Nanobody substitutions against a Chitinophaga heavy-metal-associated domain-containing protein

Our target was a heavy-metal-associated domain-containing protein from Chitinophaga: MKNQIFNVPTMKSAHCQATVTKAIEAVEGAGIQHIGPGTVTVTLASDDLQETVFTAIEKAGYRVHLNEQ

Our starting binder was this nanobody, numbered sequentially along its chain: QVQLVESGGRLVQTGGSLRLSCAASGDTFSLHKMGWFRQAPGKEREFVAAILLRSGMIYYADSVAGRFTISRDNAKNTVALQMNSLKPEDTAIYYCAASLSKKIKAPYNYWGQGTQVTVSS

Modelled complex:
């Protein structure tokens, strides 16, 4: 299990956060640790799920990037 | 093997914009990640941005997030770095790099010769 921060700069409002939440919760093995304006921290069962969550957020209509770790 | 060629570096004023490009040639099917690093005089080379070639997943250094955008061109073996709101601190030689591994901390196997970006006051 690993926590990964996803940066979602245009996710500001509660509506945007709810949309991104639904997209992430649809990914088996991913759960939300924290969500707020511009960022979401996701608990991942495996590193392979990073790309799946990234794609889910993009498909929900939001630009997303990760920080260097 | 793989060759990387950067282009687009030049002198620009503070607040200006610049687009860098990197073309990969050779045995490119083995590449999983491409990115940009930079090195200012007297400083260590530092990470700027990377993109995973299969998924399009993107990483930025904190110092450039919101100002720089990495993207793939249609050929998938070419990446660009759009640099906006440039600051004198962005002055550096910018290097394109490519990796056989998608892991962000894995070493980059191939490096270009660099392109100079100078941001004046």
């Amino acid at each position: 299990m690993k926590n990964q921060i996803f940066n979602v700069p245009t996710m500001k409002s509660a509506h945007c956060q709810a949309t991104v939440t639904k997209a992430i919760e649809a990914v088996e093995g991913a759960g939300i640790q924290h969500i707020g304006p511009g960022t979401v921290t996701v608990t991942l069962a495996s590193d392979d799920l990073q790309e799946t969550v990234f794609t889910a957020i993009e498909k929900a209509g939001y630009r997303v990037h990760l920080n260097e770790q | 093997q793989v060759q990387l060629v950067e282009s687009g570096g030049r002198l620009v004023q503070t607040g200006g914009s610049l687009r860098l490009s990197c073309a990969a040639s050779g045995d490119t099917f083995s590449l999983h990640k491409m990115g940009w690093f930079r090195q200012a005089p007297g400083k260590e080379r530092e990470f700027v941005a990377a993109i995973l070639l299969r998924s399009g997943m993107i990483y930025y250094a904190d110092s450039v997030a919101g100002r720089f955008t990495i993207s793939r061109d249609n050929a998938k073996n070419t990446v660009a770095l759009q640099m906006n709101s440039l600051k004198p601190e962005d002055t550096a030689i910018y290097y394109c790099a490519a990796s056989l591994s998608k892991k962000i901390k894995a070493p980059y196997n191939y490096w270009g010769q660099g392109t100079q970006v100078t941001v004046s006051s």

All the structures and effects here were computed rather than measured.

Let's talk about G56D/Y59D/K105R in the binder. It was predicted to hurt binding badly. In the parent sequence, Y59 lay against target L66, K105 hydrogen-bonded to the backbone of target Q69, and G56 grazed target F54. The mutant had no reliable pose, perhaps because two carboxylates were unwelcome beside hydrophobic residues.

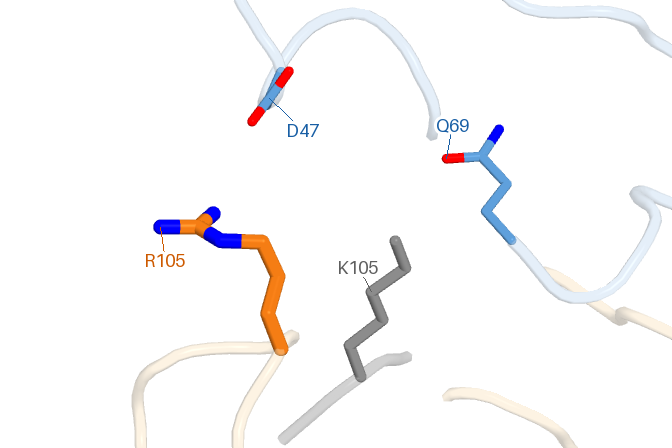
K105R overlaid on the parent pose, with the old side chain gray, the new one orange, and target D47 and Q69 blue. In every panel, a dashed line is a polar contact in that particular model; the description keeps to bonds found in a majority of the models.

Introducing L52M/S55D/I104M was expected to lower binding sharply. Binder L52 and S55 had both touched target E51, the serine through a hydrogen bond, while I104 skimmed target Q69. No convincing complex emerged, and repulsion between the aspartate and E51 was one plausible cause.

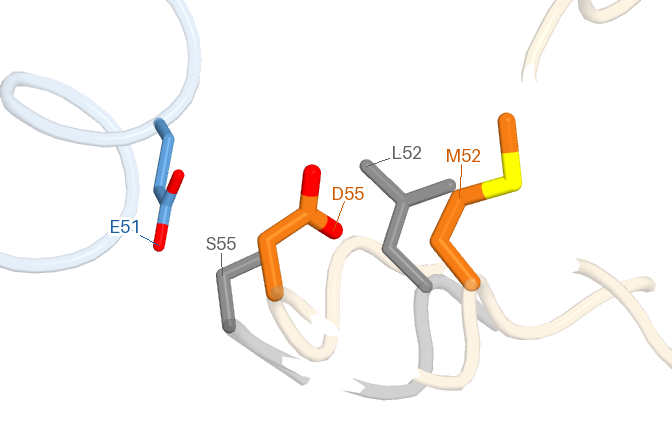
S55D and L52M beside target E51.

L52Y/M57A/K102I, compared with the parent sequence, was predicted to reduce affinity greatly. Binder M57 had nestled among target Q50, E51, F54 and L66, and K102 had formed a salt bridge with E51. The new pose was uncertain, but alanine lacked methionine's reach and isoleucine lacked lysine's charge.

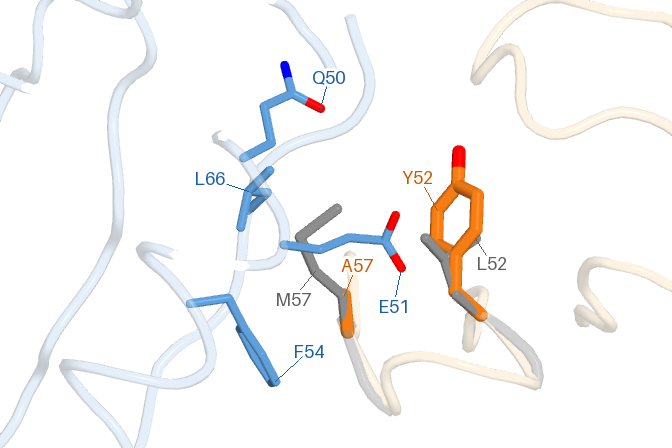
M57A and L52Y overlaid on the parent pose, with target Q50, E51, F54 and L66.

Relative to the parent sequence, L52F/S55R/K102M made the modelled interaction much weaker. All three original side chains had met target E51, and the mutant could not be placed reliably. Arginine offered a new positive charge, but apparently could not make up for disturbing that cluster.

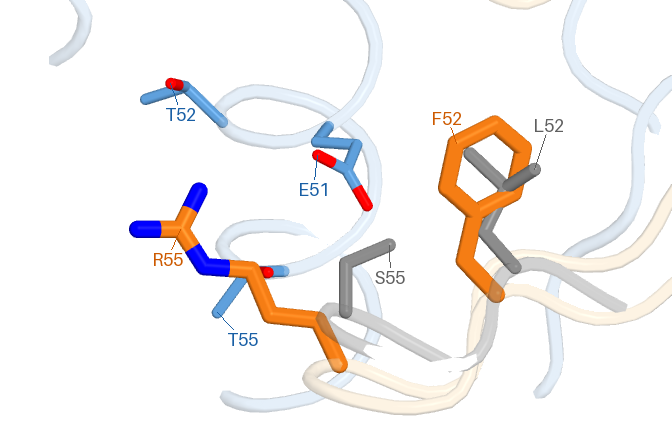
S55R and L52F with target E51, T52 and T55.

Introducing G56N/M57S/I58F into the binder lowered its predicted affinity steeply. In this stretch of CDR2, I58 had rested on target H65 and shared a backbone hydrogen bond with target L66. No dependable pose remained, possibly because a small, polar serine could not replace the broad packing of M57.

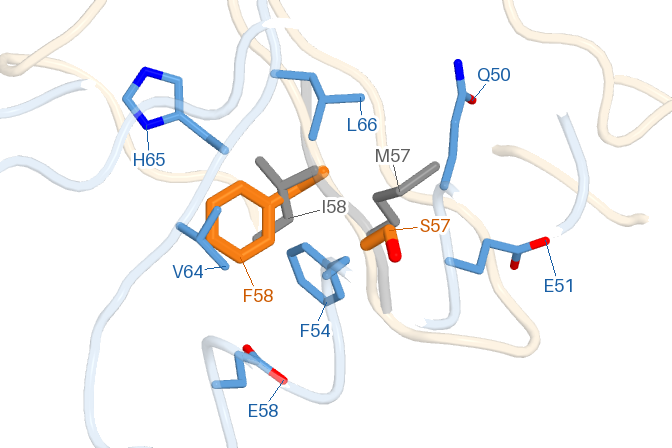
M57S and I58F overlaid on the parent pose, near target F54, H65 and L66.

Now let's talk about Y59F/I104G, which severely hurt predicted binding. It removed a hydroxyl from the ring against target L66 and a side chain that only brushed target Q69. The mutant had no trustworthy pose, and those modest contacts did not explain why.

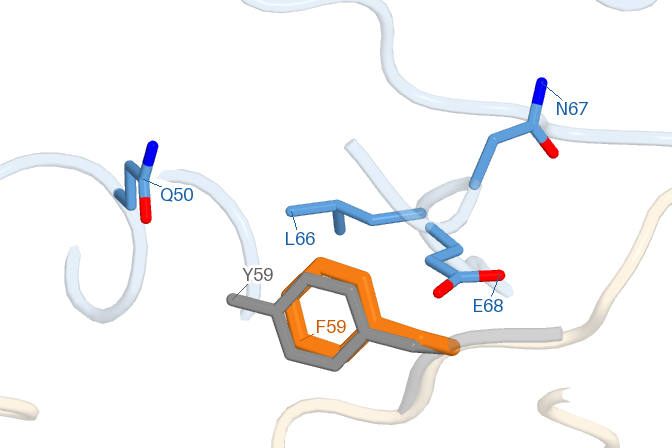
Y59F overlaid on the parent pose, with target Q50, L66, N67 and E68.

Introducing I58F/Y59R/K105R was expected to lower binding considerably. The original residues had contacted target H65, L66 and Q69, and their replacements could not be positioned with confidence. Extra bulk near H65 or a charge beside L66 may have contributed.

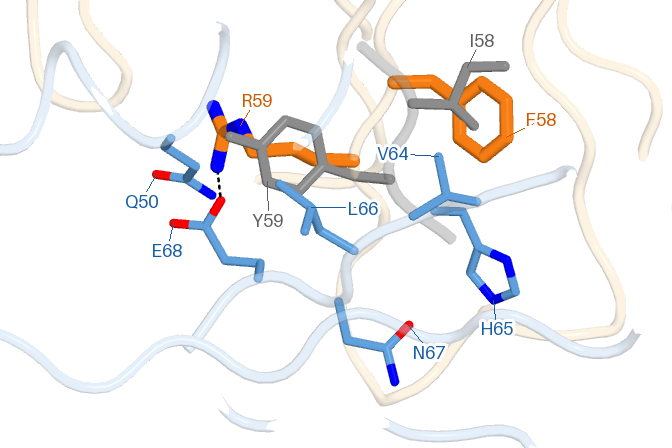
Y59R and I58F near target H65, L66 and N67.

S55L/G56T/I58L, compared with the parent sequence, was predicted to reduce affinity drastically. Leucine could not reproduce serine's hydrogen bond to target E51, and threonine may have restricted the CDR2 turn where glycine had been. Without a credible pose, the cause stayed open.

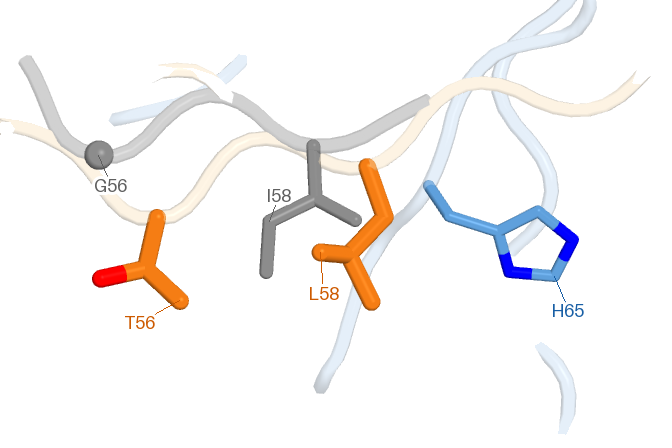
I58L and G56T with target H65.

Relative to the parent sequence, L52Y/Y59Q made the computed interaction far weaker. It enlarged the residue against target E51 and removed the ring against target L66, leaving no clear binding arrangement. Either substitution could have spoiled the fit, and the starting nanobody remained the parent sequence.

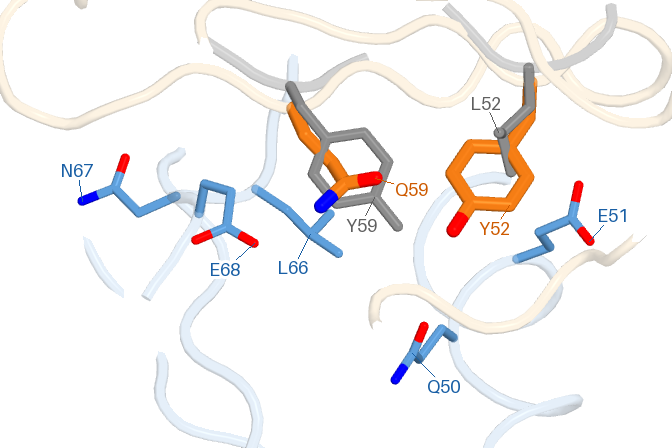
Y59Q and L52Y near target Q50, E51 and L66.

Introducing H32K/I58V/Y59F into the binder raised its predicted affinity, and this mutant became the parent sequence. V58 kept the contact with target H65 and the backbone bond to target L66, while F59 still leaned on L66. Position 32, in CDR1, had no lasting contact before or after. The contacts did not explain the gain, but Y59F, seen earlier alongside I104G, was evidently acceptable in this company.

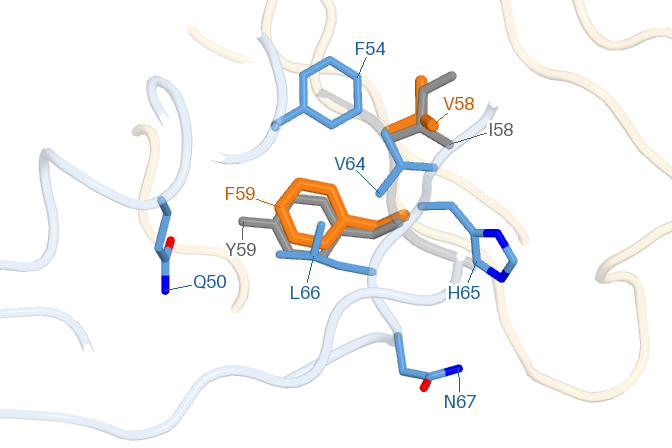
I58V and Y59F near target F54, H65 and L66.

Let's talk about F59V/K102Y/K105Y. It hurt modelled binding greatly, and the nanobody shifted its pose. V59 lost touch with target L66, Y102 traded the salt bridge for packing against target E51, F54 and T55, and position 105 moved from target Q69 to target E58. The new aromatic contacts apparently could not replace the lost ring and charges.

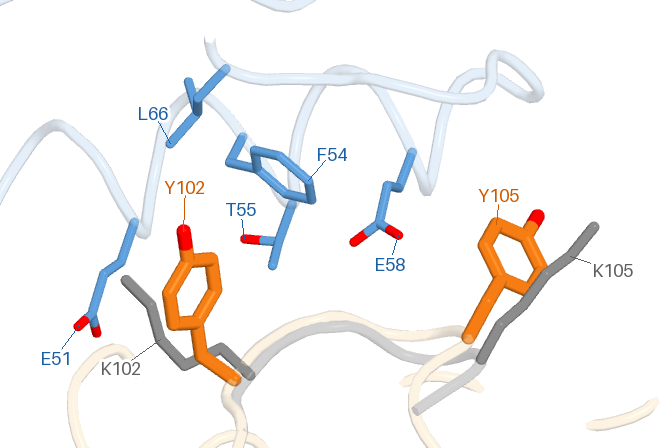
K102Y and K105Y with the parent overlaid on the new pose, near target E51, F54, T55 and E58.

Introducing M57L/V58M/I104S was expected to leave binding about the same. L57 kept target F54 and L66 but lost Q50 and E51. M58 gave up target H65 yet held the backbone bond, and S104 touched target Q69 as isoleucine had. The hydrophobic contacts and backbone pairing may have sufficed, but these substitutions were not carried forward.

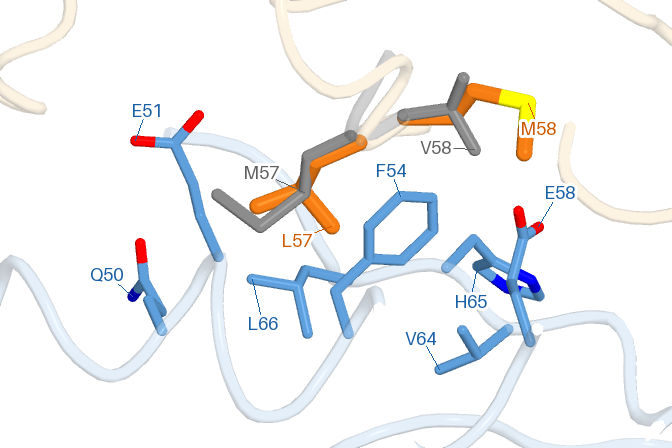
M57L and V58M near target F54, H65 and L66.

K103Y/I104G/N109D, compared with the parent sequence, was predicted to enhance affinity, and all three CDR3 substitutions were kept. K103 had made no stable contact, whereas Y103 lay against target D47 and Q50 and hydrogen-bonded to E51 and the D47 backbone. G104 only grazed target Q69, and position 109 stayed off the interface. Tyrosine's combination of packing surface and hydrogen bonding was the likeliest explanation, though it was not tested alone.

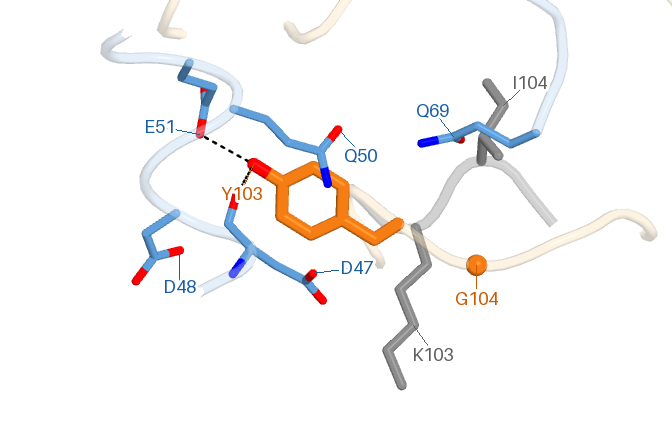
K103Y and I104G with target D47, D48, Q50, E51 and Q69.

Relative to the parent sequence, R54L/S101T made the predicted interaction stronger, and both substitutions were carried forward. Neither binder position touched the target consistently before or after, and binder K33 lost a hydrogen bond to target Q69. The contacts left this improvement unexplained.

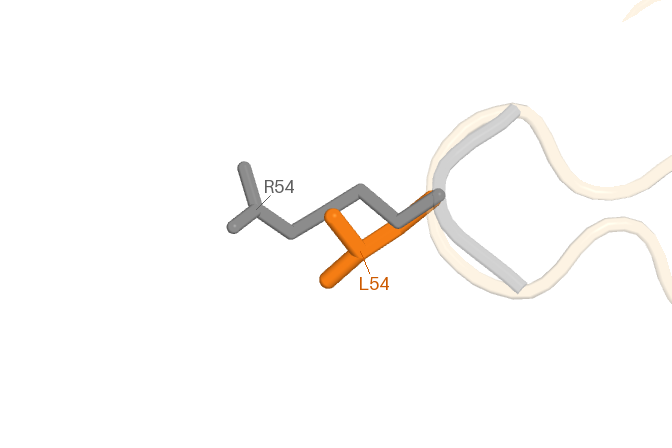
R54L, with no target residue close enough to be drawn.

Introducing M57F/V58S/F59Y into the binder lowered its computed affinity sharply. By now V58 touched target F54 and H65, and F59 reached target L66, N67 and Q69. The mutant had no reliable pose. A rigid ring may have fitted poorly in methionine's place, and serine offered less hydrophobic surface than valine.

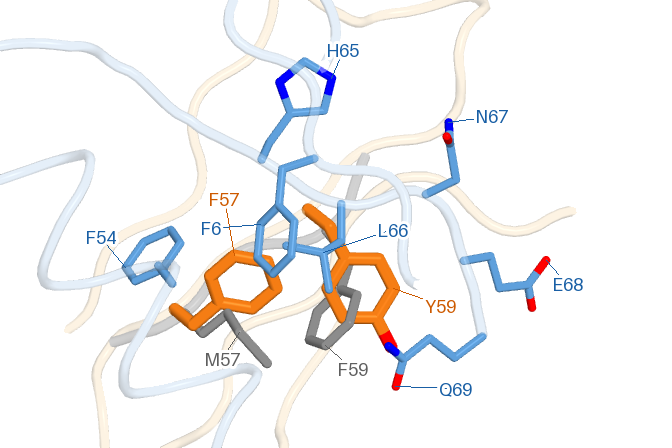
F59Y and M57F overlaid on the parent pose, near target F54, L66, N67 and Q69.

Let's turn to L52N/M57I/F59Q, which was predicted to hurt binding badly. Polar amides replaced the hydrophobic side chains against target E51 and L66, and a branched residue replaced the flexible methionine. Poorer packing was a reasonable guess, with no convincing complex to confirm it.

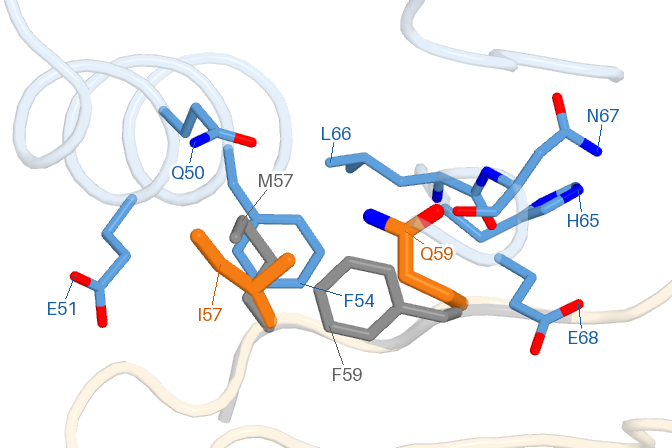
M57I and F59Q overlaid on the parent pose, near target Q50, E51, F54 and L66.

Introducing F59I/Y103V was expected to lower binding greatly. I59 still touched target L66 and N67, exchanging Q69 for E68, but V103 lost all of tyrosine's contacts. Binder K102 also lost a salt bridge to target D48, and K105 its packing against Q69. A regained backbone bond between binder Y60 and target E68 apparently could not compensate.

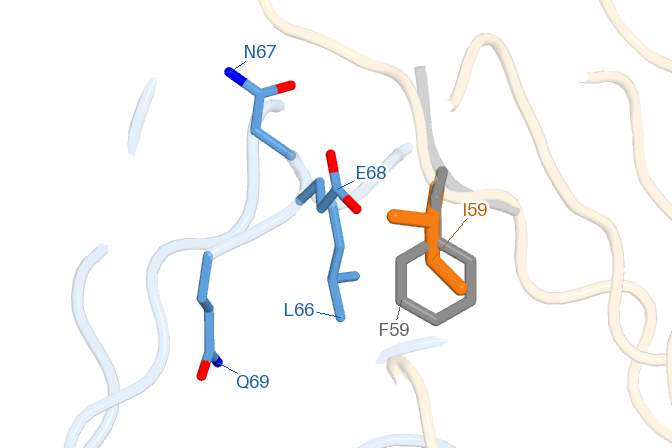
F59I with target L66, N67, E68 and Q69.

Y103K/G104T, compared with the parent sequence, was predicted to reduce affinity steeply. The pose changed, K103 kept none of tyrosine's contacts with target D47, Q50 and E51, and position 104 brushed target L66 instead of Q69. This again suggested that tyrosine mattered, although losing glycine could also have reshaped the loop.

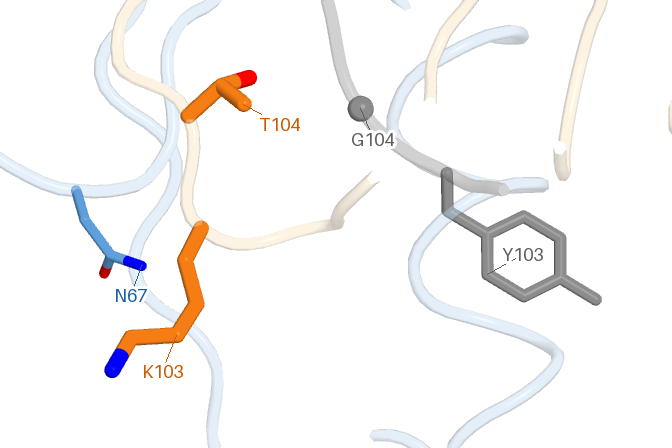
Y103K and G104T with the parent overlaid on the new pose, beside target N67.

The best design overall carried H32K/R54L/I58V/Y59F/S101T/K103Y/I104G/N109D and was predicted to bind far better than the start, with a confidently modelled interface: QVQLVESGGRLVQTGGSLRLSCAASGDTFSLKKMGWFRQAPGKEREFVAAILLLSGMVFYADSVAGRFTISRDNAKNTVALQMNSLKPEDTAIYYCAASLTKYGKAPYDYWGQGTQVTVSS

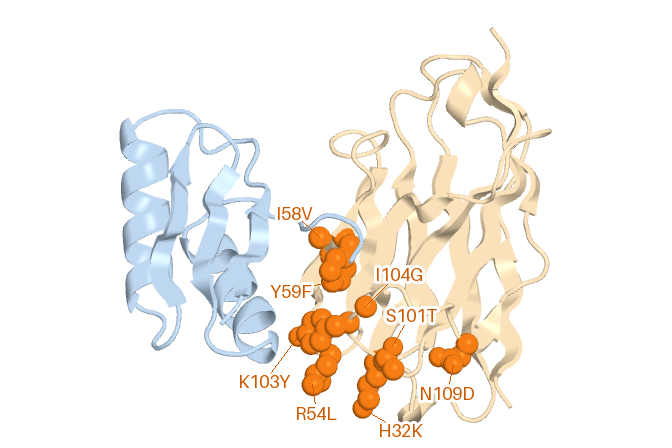
The final complex, with the target pale blue, the binder pale orange and side chains that differ from the start as orange spheres.

So what did this target want? The predictions favored a binder that paired its backbone with target L66 through positions 58 and 60, and covered target F54, H65 and L66 with hydrophobic side chains. That meant methionine, or perhaps leucine, at binder position 57, a compact valine at 58 and an aromatic ring at 59. Framework residues F47, Y60 and D62 supported this patch, and K105 held target Q69.

At the target's acidic helix, the predictions favored binder L52 and a small hydrogen-bonding S55 against E51, a positive K102 bridging D48 and E51, and Y103 reaching D47, Q50 and E51. They disfavored mutants that put an acid beside E51, removed the charge at 102, shrank 57, or lost the ring at 59 or 103. Since every mutant combined substitutions, each of these preferences remained an inference.